Fitting a minibinder to the helices of Csm2

An oily patch surrounded by charges poses a double problem: a binder has to cover the hydrophobic side chains without stranding the charged ones away from water. This site on Csm2, a type III-A CRISPR-associated protein from Thermosipho, was such a surface, with aromatic rings set among lysines and carboxylates.

The target sequence, possibly one domain of the protein, was: MVIDKETAKKILDKNLDRGGIFLFKNSEELAKYISKYVNSTQLRKYFGEVKKISENEETFKYEIRKFLAIMLYSIARNKKVVNNKNKKGKNENEEINRILDDFSKSITNMVQVVSEGDLNYLKRFKDFFEAVVAYYKFYNPNSK

The 92-residue starting binder was: MSKKDEKKQVKKVIKLFKDLIKKFLKKYEEAKKKTKKSLSENTEFVDDTMDLIDDLFDKGGLDLKNEKSPAVQLFAELFPRFLMLVAYGKDQ

Predicted complex (target, then binder):
């Protein structure tokens, strides 16, 4: 699952998504997709950086690009070693890495759309990321 | 699960969301008095909202994997409506 640039624009433009139906549907789908493979602590750390992005017309595009660079570096460090010696572990690690790559691509596309937009796009991105974190808890409760 | 136990769990979910909304509205009103612009820039309010959501899941005690449970179905219906309320509040 990858949120492409066209889908990202529909999520982030409040004139295209009345009531946020598309935003919350896609945030749930992304949260479900990453729920087993993206670490909860890391996801909340990324959101911690997102919520701090200043809603300042002169600086927000720089700040969101900086956030993206930090997140992509963190995700690259979390990729799993693929080892041919253990076929079962190999397939799981390849799936984990694919899902991390898909998450990275999705957020990259969304950041690109925010960078081409205005502060309303930033506010929608914050809402989207918050919803992903919230839905993540629904699909990955600690009570097991 | 007996029908009696199912009714108890449904009532628990209703109570959980009533308490959640009450706490959120209190935090919203407090934050609105202090914040004259967008509440999405009030990181304390955003953190408080996420803490309320964490508490909801920690206190719920539901097996959310039981998709046929009426209580889980109700929880799944109410949760996105709460998130819509949060987003609406931050858009003020």
């Amino acid at each position: 699952m990858v949120i492409d640039k066209e889908t990202a624009k529909k999520i982030l433009d409040k004139n295209l998504d009345r009531g946020g139906i598309f935003l919350f549907k896609n945030s749930e789908e992304l949260a479900k997709y990453i729920s087993k493979y993206v670490n909860s602590t890391q996801l909340r750390k990324y959101f911690g950086e997102v919520k701090k992005i200043s809603e300042n017309e002169e600086t927000f595009k720089y700040e969101i690009r900086k956030f993206l660079a930090i997140m992509l570096y963190s995700i690259a460090r979390n990729k799993k070693v693929v080892n041919n010696k253990n076929k079962k572990g190999k397939n799981e690690n390849e799936e984990i890495n694919r899902i991390l790559d898909d998450f990275s691509k999705s957020i990259t596309n969304m950041v690109q759309v925010v960078s081409e937009g205005d502060l309303n796009y930033l506010k929608r991105f914050k809402d989207f990321f918050e919803a992903v974190v919230a839905y993540y808890k629904f699909y990955n409760p600690n009570s097991k | 699960m007996s029908k009696k136990d199912e009714k108890k769990q449904v009532k628990k979910v209703i109570k959980l969301f009533k308490d959640l909304i009450k706490k959120f509205l209190k935090k919203y009103e407090e934050a609105k008095k202090k914040t004259k612009k967008s509440l999405s820039e009030n990181t304390e309010f955003v953190d408080d909202t996420m803490d309320l959501i964490d508490d909801l899941f920690d206190k719920g005690g539901l097996d959310l994997k039981n998709e046929k449970s009426p209580a889980v179905q109700l929880f799944a219906e109410l949760f996105p409506r709460f998130l819509m309320l949060v987003a609406y509040g931050k858009d003020q």

Every structure and binding outcome here came from computation, not experiment.

In the starting model, the binder's second and third helices lay against the target's Phe24, Phe47, Ala134, Tyr135 and Phe138, while a binder loop reached the target's Glu55. A script chose replacements, and each variant was compared with the working design, the best up to that point.

The predicted takeaway for p.Met50Pro with p.Phe57Leu was that binding deteriorated. In the binder's second helix, Met50 had rested on the target's Phe47, Glu130, Val133 and Ala134, and Phe57 on Lys137 and Phe138. The variant had no dependable placement. Proline disrupts helices and leucine lacks a ring, but the pairing left the blame undivided.

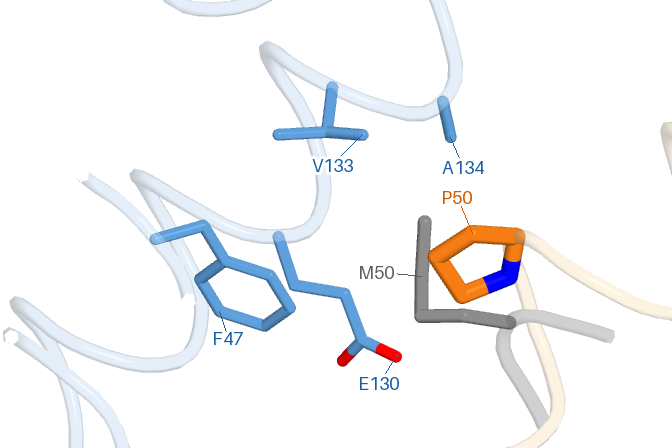
The p.Met50Pro site, with the old side chain gray, the new one orange, and target residues Phe47, Glu130, Val133 and Ala134 blue. Dashes in these pictures mark polar contacts in a single prediction; the text counts only contacts that most of the models share.

With p.Lys90His, the complex was expected to form less readily. Lys90, in the binder's third helix, had made salt bridges to the target's Asp127 and Glu130. Histidine, shorter and mostly neutral, probably could not serve that acidic pair, and the binder's position became uncertain.

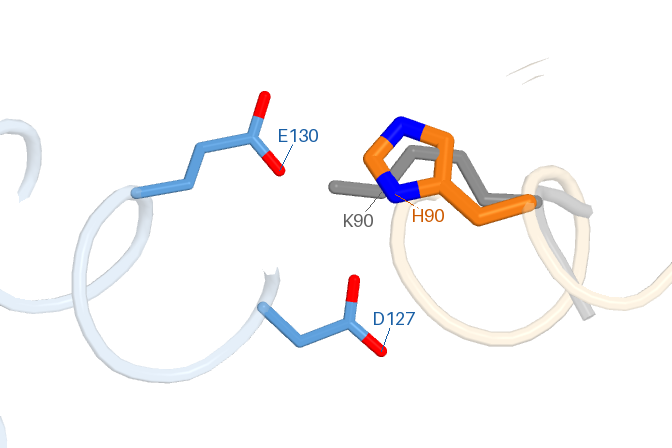
The p.Lys90His replacement beside target Asp127 and Glu130.

As a predicted partner for the target, p.Glu41His was inferior to the working design. The binder's loop residue Glu41 had lain against the target's Glu55 and hydrogen-bonded to its backbone. Histidine removed a clash of like charges, yet no reliable complex emerged, suggesting that the local fit mattered more.

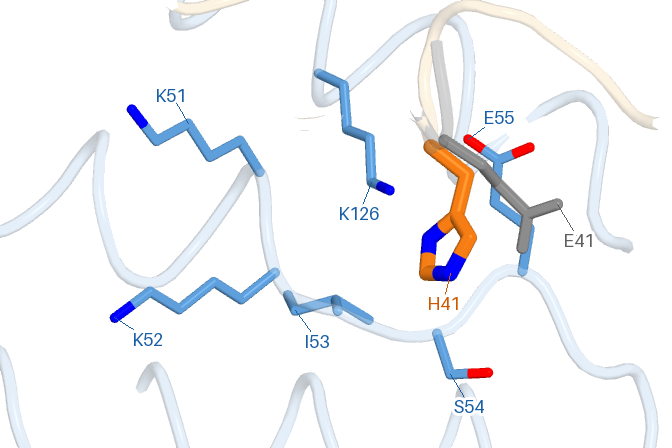
The p.Glu41His replacement near target Ser54, Glu55 and Lys126.

For p.Val46Ala, the computed verdict was that binding improved greatly. Val46, in the binder's second helix, had pressed on the target's Phe47 and Lys51, whereas alanine only grazed Lys51 and Glu130. Elsewhere, binder Ser40 gained a backbone hydrogen bond to target Lys126, and binder Thr43 reached target Lys52. The smaller, helix-friendly residue may have let its neighbours settle. This became the working design.

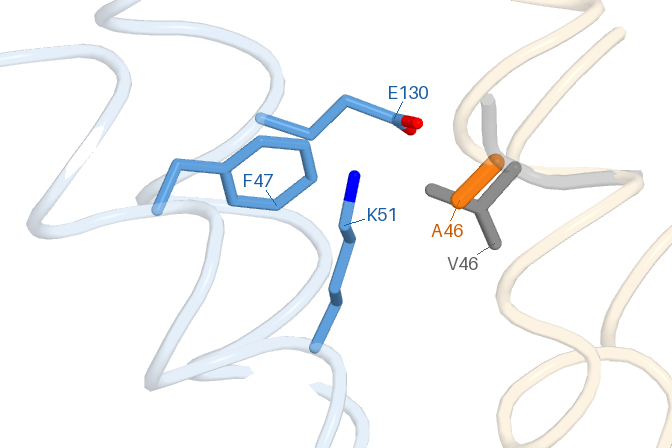
The p.Val46Ala replacement with target Phe47, Lys51 and Glu130.

After p.Ser38Asp, the complex was predicted to form far less readily. Ser38, in the binder's loop, had only brushed the target's Glu55 and Lys123 in the working design. Aspartate yielded no trustworthy arrangement, perhaps because it brought another negative charge toward Glu55.

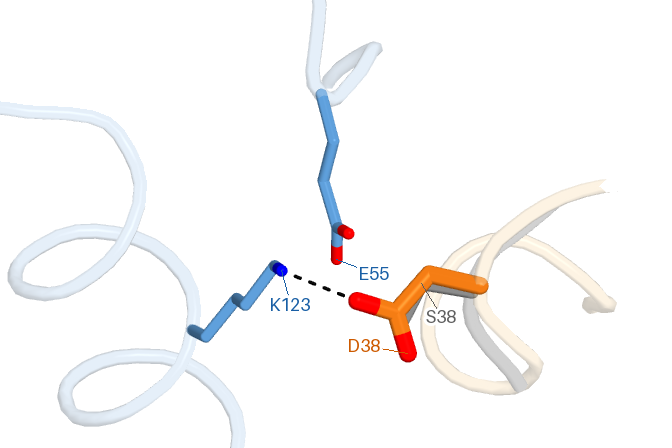
The p.Ser38Asp replacement near target Glu55 and Lys123.

Together, p.Glu41Lys and p.Pro80Lys made the binder far inferior in the model. Binder Glu41 had held the backbone of target Glu55, while Pro80, in the third helix, had skimmed target Tyr135. Lysine might seem a natural match for Glu55, but the variant could not be placed with confidence, and either replacement could have been responsible.

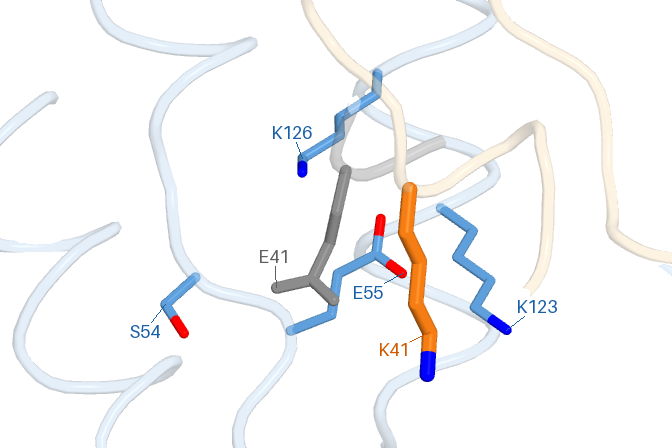
The p.Glu41Lys replacement, with the variant laid onto the earlier design's pose, near target Ser54, Glu55, Lys123 and Lys126.

The takeaway for p.Thr43Glu was a steep decline in predicted binding. Thr43, in the binder's second helix, had nestled against the target's Lys51 and Lys52. Glutamate hardly met either, despite its opposite charge, and the Ser40 bond to target Lys126 vanished. Binder Ala46 and Leu64 picked up contacts, but the compact threonine apparently fitted better.

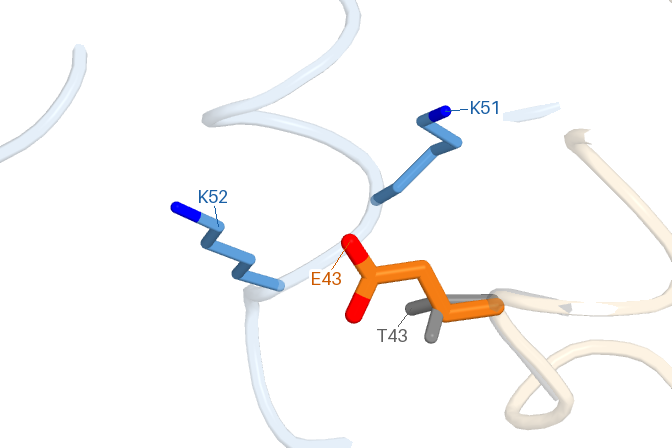
The p.Thr43Glu replacement beside target Lys51 and Lys52.

With p.Phe79Asp and p.Ala87Val, the complex was expected to form much less readily. In the binder's third helix, Phe79 had covered the target's Ala134, Tyr135 and Phe138, and Ala87 had touched Phe24. No credible docking remained. A carboxylate on that hydrophobic patch was the likelier culprit, although crowding by valine could not be excluded.

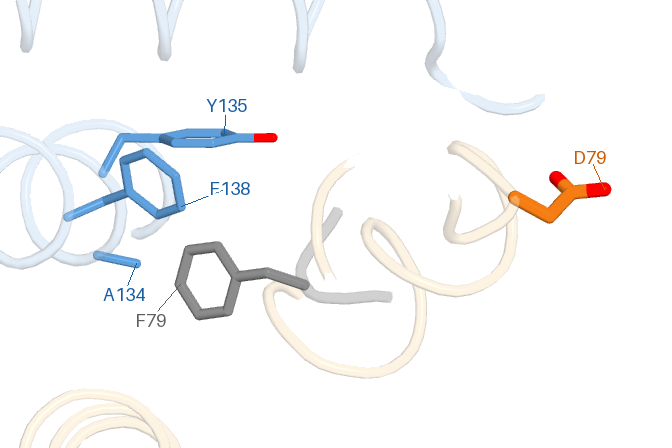
The p.Phe79Asp replacement, with the variant laid onto the earlier design's pose, against target Ala134, Tyr135 and Phe138.

In predicted binding, p.Leu83His fell far below the working design. Leu83, one turn along from Phe79 on the binder, had sat among the target's Phe24, Ala134 and Tyr135. Histidine left the complex unresolved, presumably because its polar ring suited this greasy spot poorly.

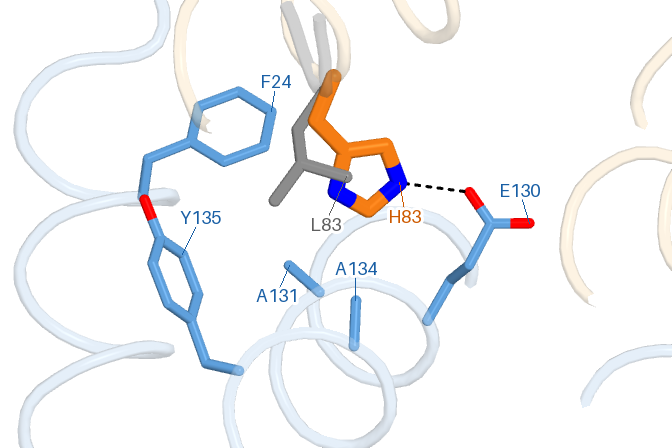
The p.Leu83His replacement among target Phe24, Ala134 and Tyr135.

For p.Met50Gln, modelled binding deteriorated sharply. In the working design, binder Met50 had leaned only on target Val133, yet with glutamine there was no secure placement. The two side chains are similar in length, so methionine's nonpolar character was probably what counted.

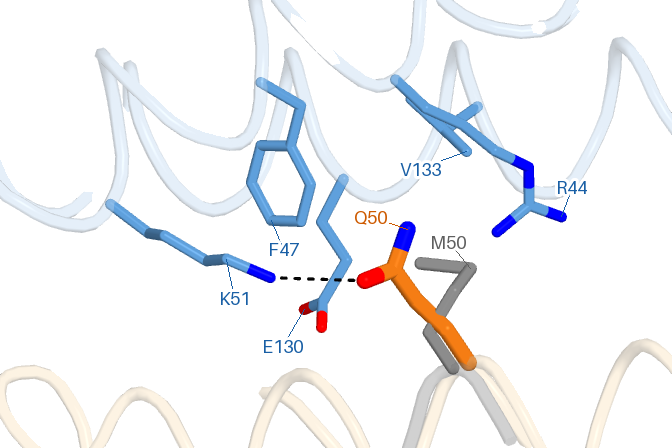
The p.Met50Gln replacement near target Phe47, Glu130 and Val133.

Given p.Lys90Val, the complex was computed to form far less readily. Valine had neither the reach nor the charge to keep the binder's salt bridges to target Asp127 and Glu130. As with histidine, the model settled on no clear binding position.

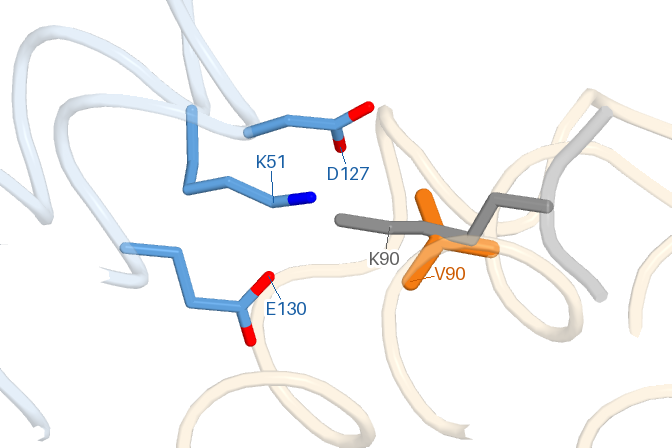
The p.Lys90Val replacement near target Lys51, Asp127 and Glu130.

On its own, p.Phe57Leu made the binder a much poorer predicted partner. The binder's ring had lain against target Lys137 and Phe138, and leucine gave no convincing complex. Hydrophobicity alone seemed insufficient here, and this replacement could have accounted for the earlier setback even without proline at position 50.

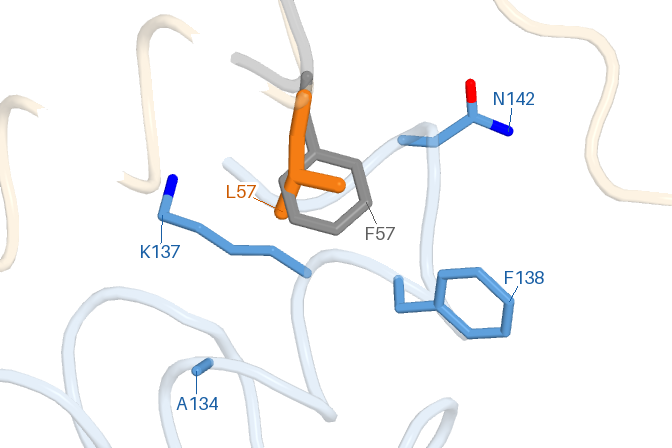
The p.Phe57Leu replacement beside target Lys137 and Phe138.

The outcome for p.Phe57Lys was a large drop in predicted binding. Lysine still lay on target Lys137 and Phe138, and added hydrogen bonds to the backbones of Lys137 and Ser143. Binder Asp54 and Leu64 also gained contacts. However, binder Ser40, Asp58 and Ala76 lost their holds on target Lys126, Lys137 and Phe138, respectively. Taken with leucine, this suggested that the broad aromatic face was hard to replace.

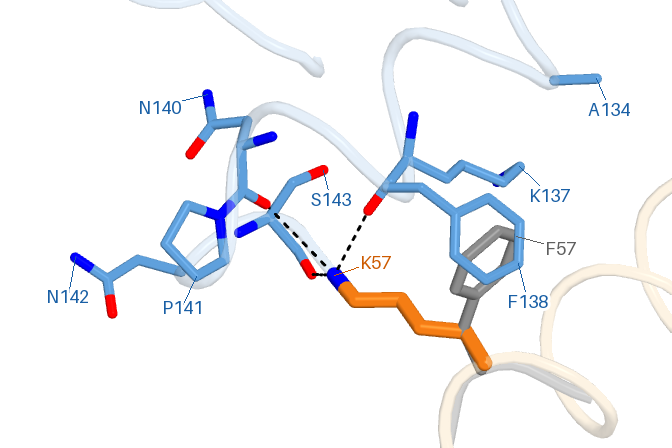
The p.Phe57Lys replacement with target Lys137, Phe138 and Ser143.

With p.Ala76Arg, the complex was expected to form more readily. Ala76, in the binder's third helix, had touched target Phe138. Arginine kept that contact and extended to a salt bridge with target Glu28, which plausibly outweighed the loss of the bridge from binder Asp58 to target Lys137. The replacement joined alanine 46 in the working design.

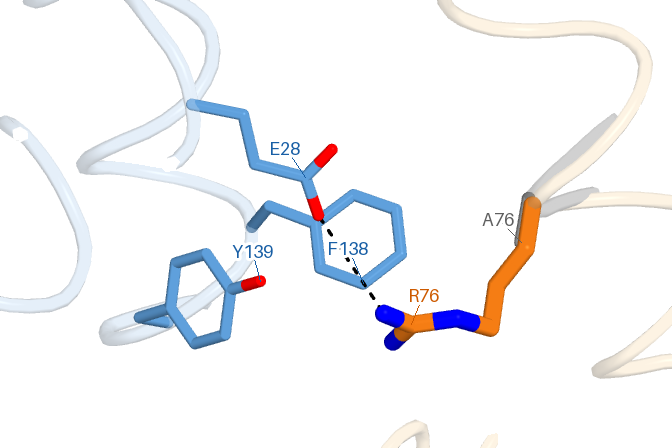
The p.Ala76Arg replacement with target Glu28, Phe138 and Tyr139.

As modelled, p.Lys90Tyr was far inferior to the working design. Tyrosine lay against target Glu130 and hydrogen-bonded to it and to Lys51, but lysine's two salt bridges were gone, as was the one from binder Asp47 to target Lys51. New contacts from binder Ser40, Glu41 and Ala46 did not compensate. Histidine, valine and tyrosine all pointed to a need for positive charge here.

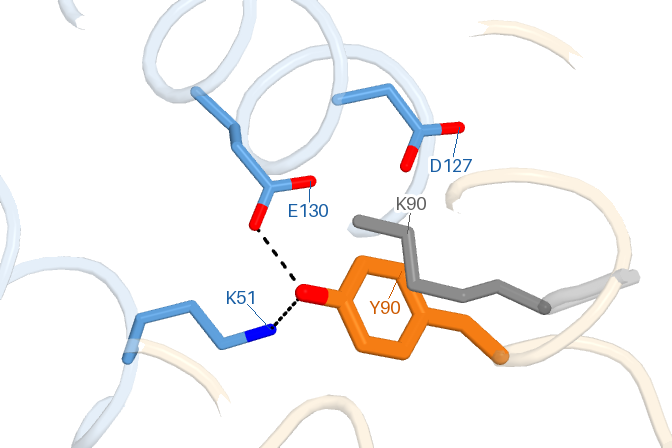
The p.Lys90Tyr replacement with target Lys51, Asp127 and Glu130.

The computed takeaway for p.Glu30Lys with p.Ala46Gln was weaker binding. Position 30, in the binder's first helix, had no lasting target contact in either form. Gln46 pressed on target Lys51, which alanine had only grazed, while binder Thr43 lost target Lys52. That echoed the arrangement with valine and hinted that bulk at 46 was unwelcome, though the charge reversal at 30 may have contributed.

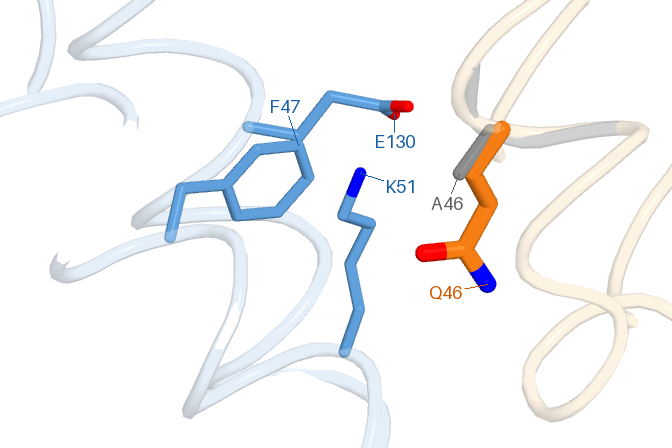
The p.Ala46Gln replacement with target Phe47, Lys51 and Glu130.

With p.Thr49Val and p.Pro80Leu, the complex was predicted to form far more readily. In the binder's second helix, Val49 just skimmed target Glu130, as threonine had. In the third, Leu80 traded proline's faint touch on target Tyr135 for real contact with Phe24, while binder Phe79 let go of target Phe138. Leucine could have added hydrophobic cover and steadied the helix, but neither replacement was tested alone. Both entered the working design.

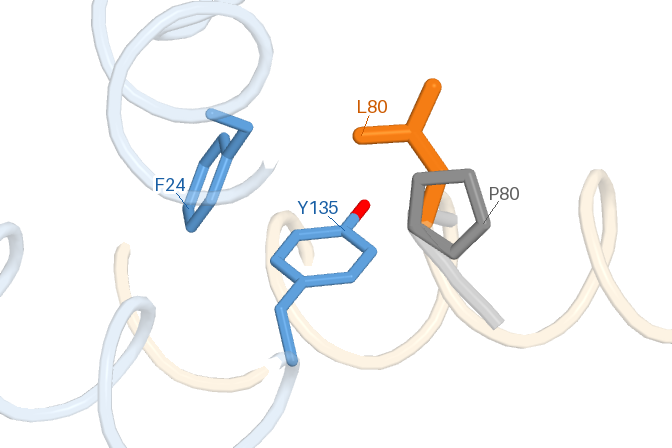
The p.Pro80Leu replacement with target Phe24 and Tyr135.

In predicted binding, p.Arg76Tyr left the binder far behind the working design. Arginine had bridged to target Glu28 and rested on Phe138, whereas tyrosine kept no consistent target contact. The binder shifted, with Ser40 losing target Lys126 and Leu83 losing target Ala134. A rigid, neutral ring apparently could do neither of arginine's jobs.

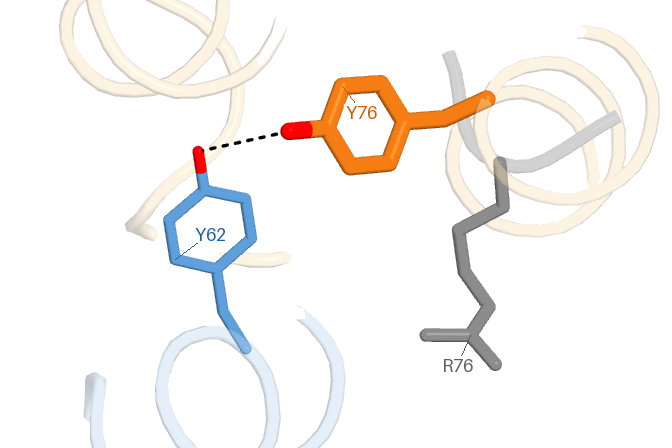
The p.Arg76Tyr replacement, with the old binder laid onto the new pose, and target Tyr62.

The best design overall carried p.Val46Ala, p.Thr49Val, p.Ala76Arg and p.Pro80Leu. Its interface was modelled with confidence, and its predicted binding was far better than the starting binder's.

Its sequence was: MSKKDEKKQVKKVIKLFKDLIKKFLKKYEEAKKKTKKSLSENTEFADDVMDLIDDLFDKGGLDLKNEKSPAVQLFRELFLRFLMLVAYGKDQ

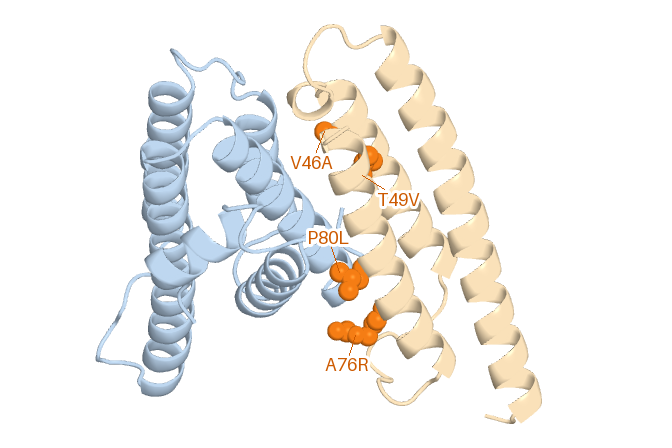
The whole final complex, with the target pale blue, the binder pale orange, and side chains that differ from the start as orange spheres.

What the predictions favored was a hydrophobic centre with charges placed precisely around it. The binder's Phe79, Leu80, Leu83 and Met84 covered the patch formed by the target's Ile21, Phe24, Ala134 and Tyr135. Binder Met50 supplied a nonpolar chain over target Val133, and Phe57 an aromatic ring against Lys137 and Phe138. Polar substitutes fared badly at 50, 57 and 83, as did leucine at 57.

At the rim, the predictions favored long, positive side chains on the binder: Lys90 for the target's Asp127 and Glu130, and Arg76 for Glu28. Binder Asp47, Asp54 and Asp58 met target Lys51, Arg44, Lys137 and Lys144, though they were never varied. Near target Lys51 and Lys52, compact residues did best, with threonine at binder position 43 and alanine at 46, and the loop by target Glu55 did best with Ser38 and Glu41 left alone. The models argued against neutral residues at 90, tyrosine at 76, and adding a charge merely because an opposite one lay nearby.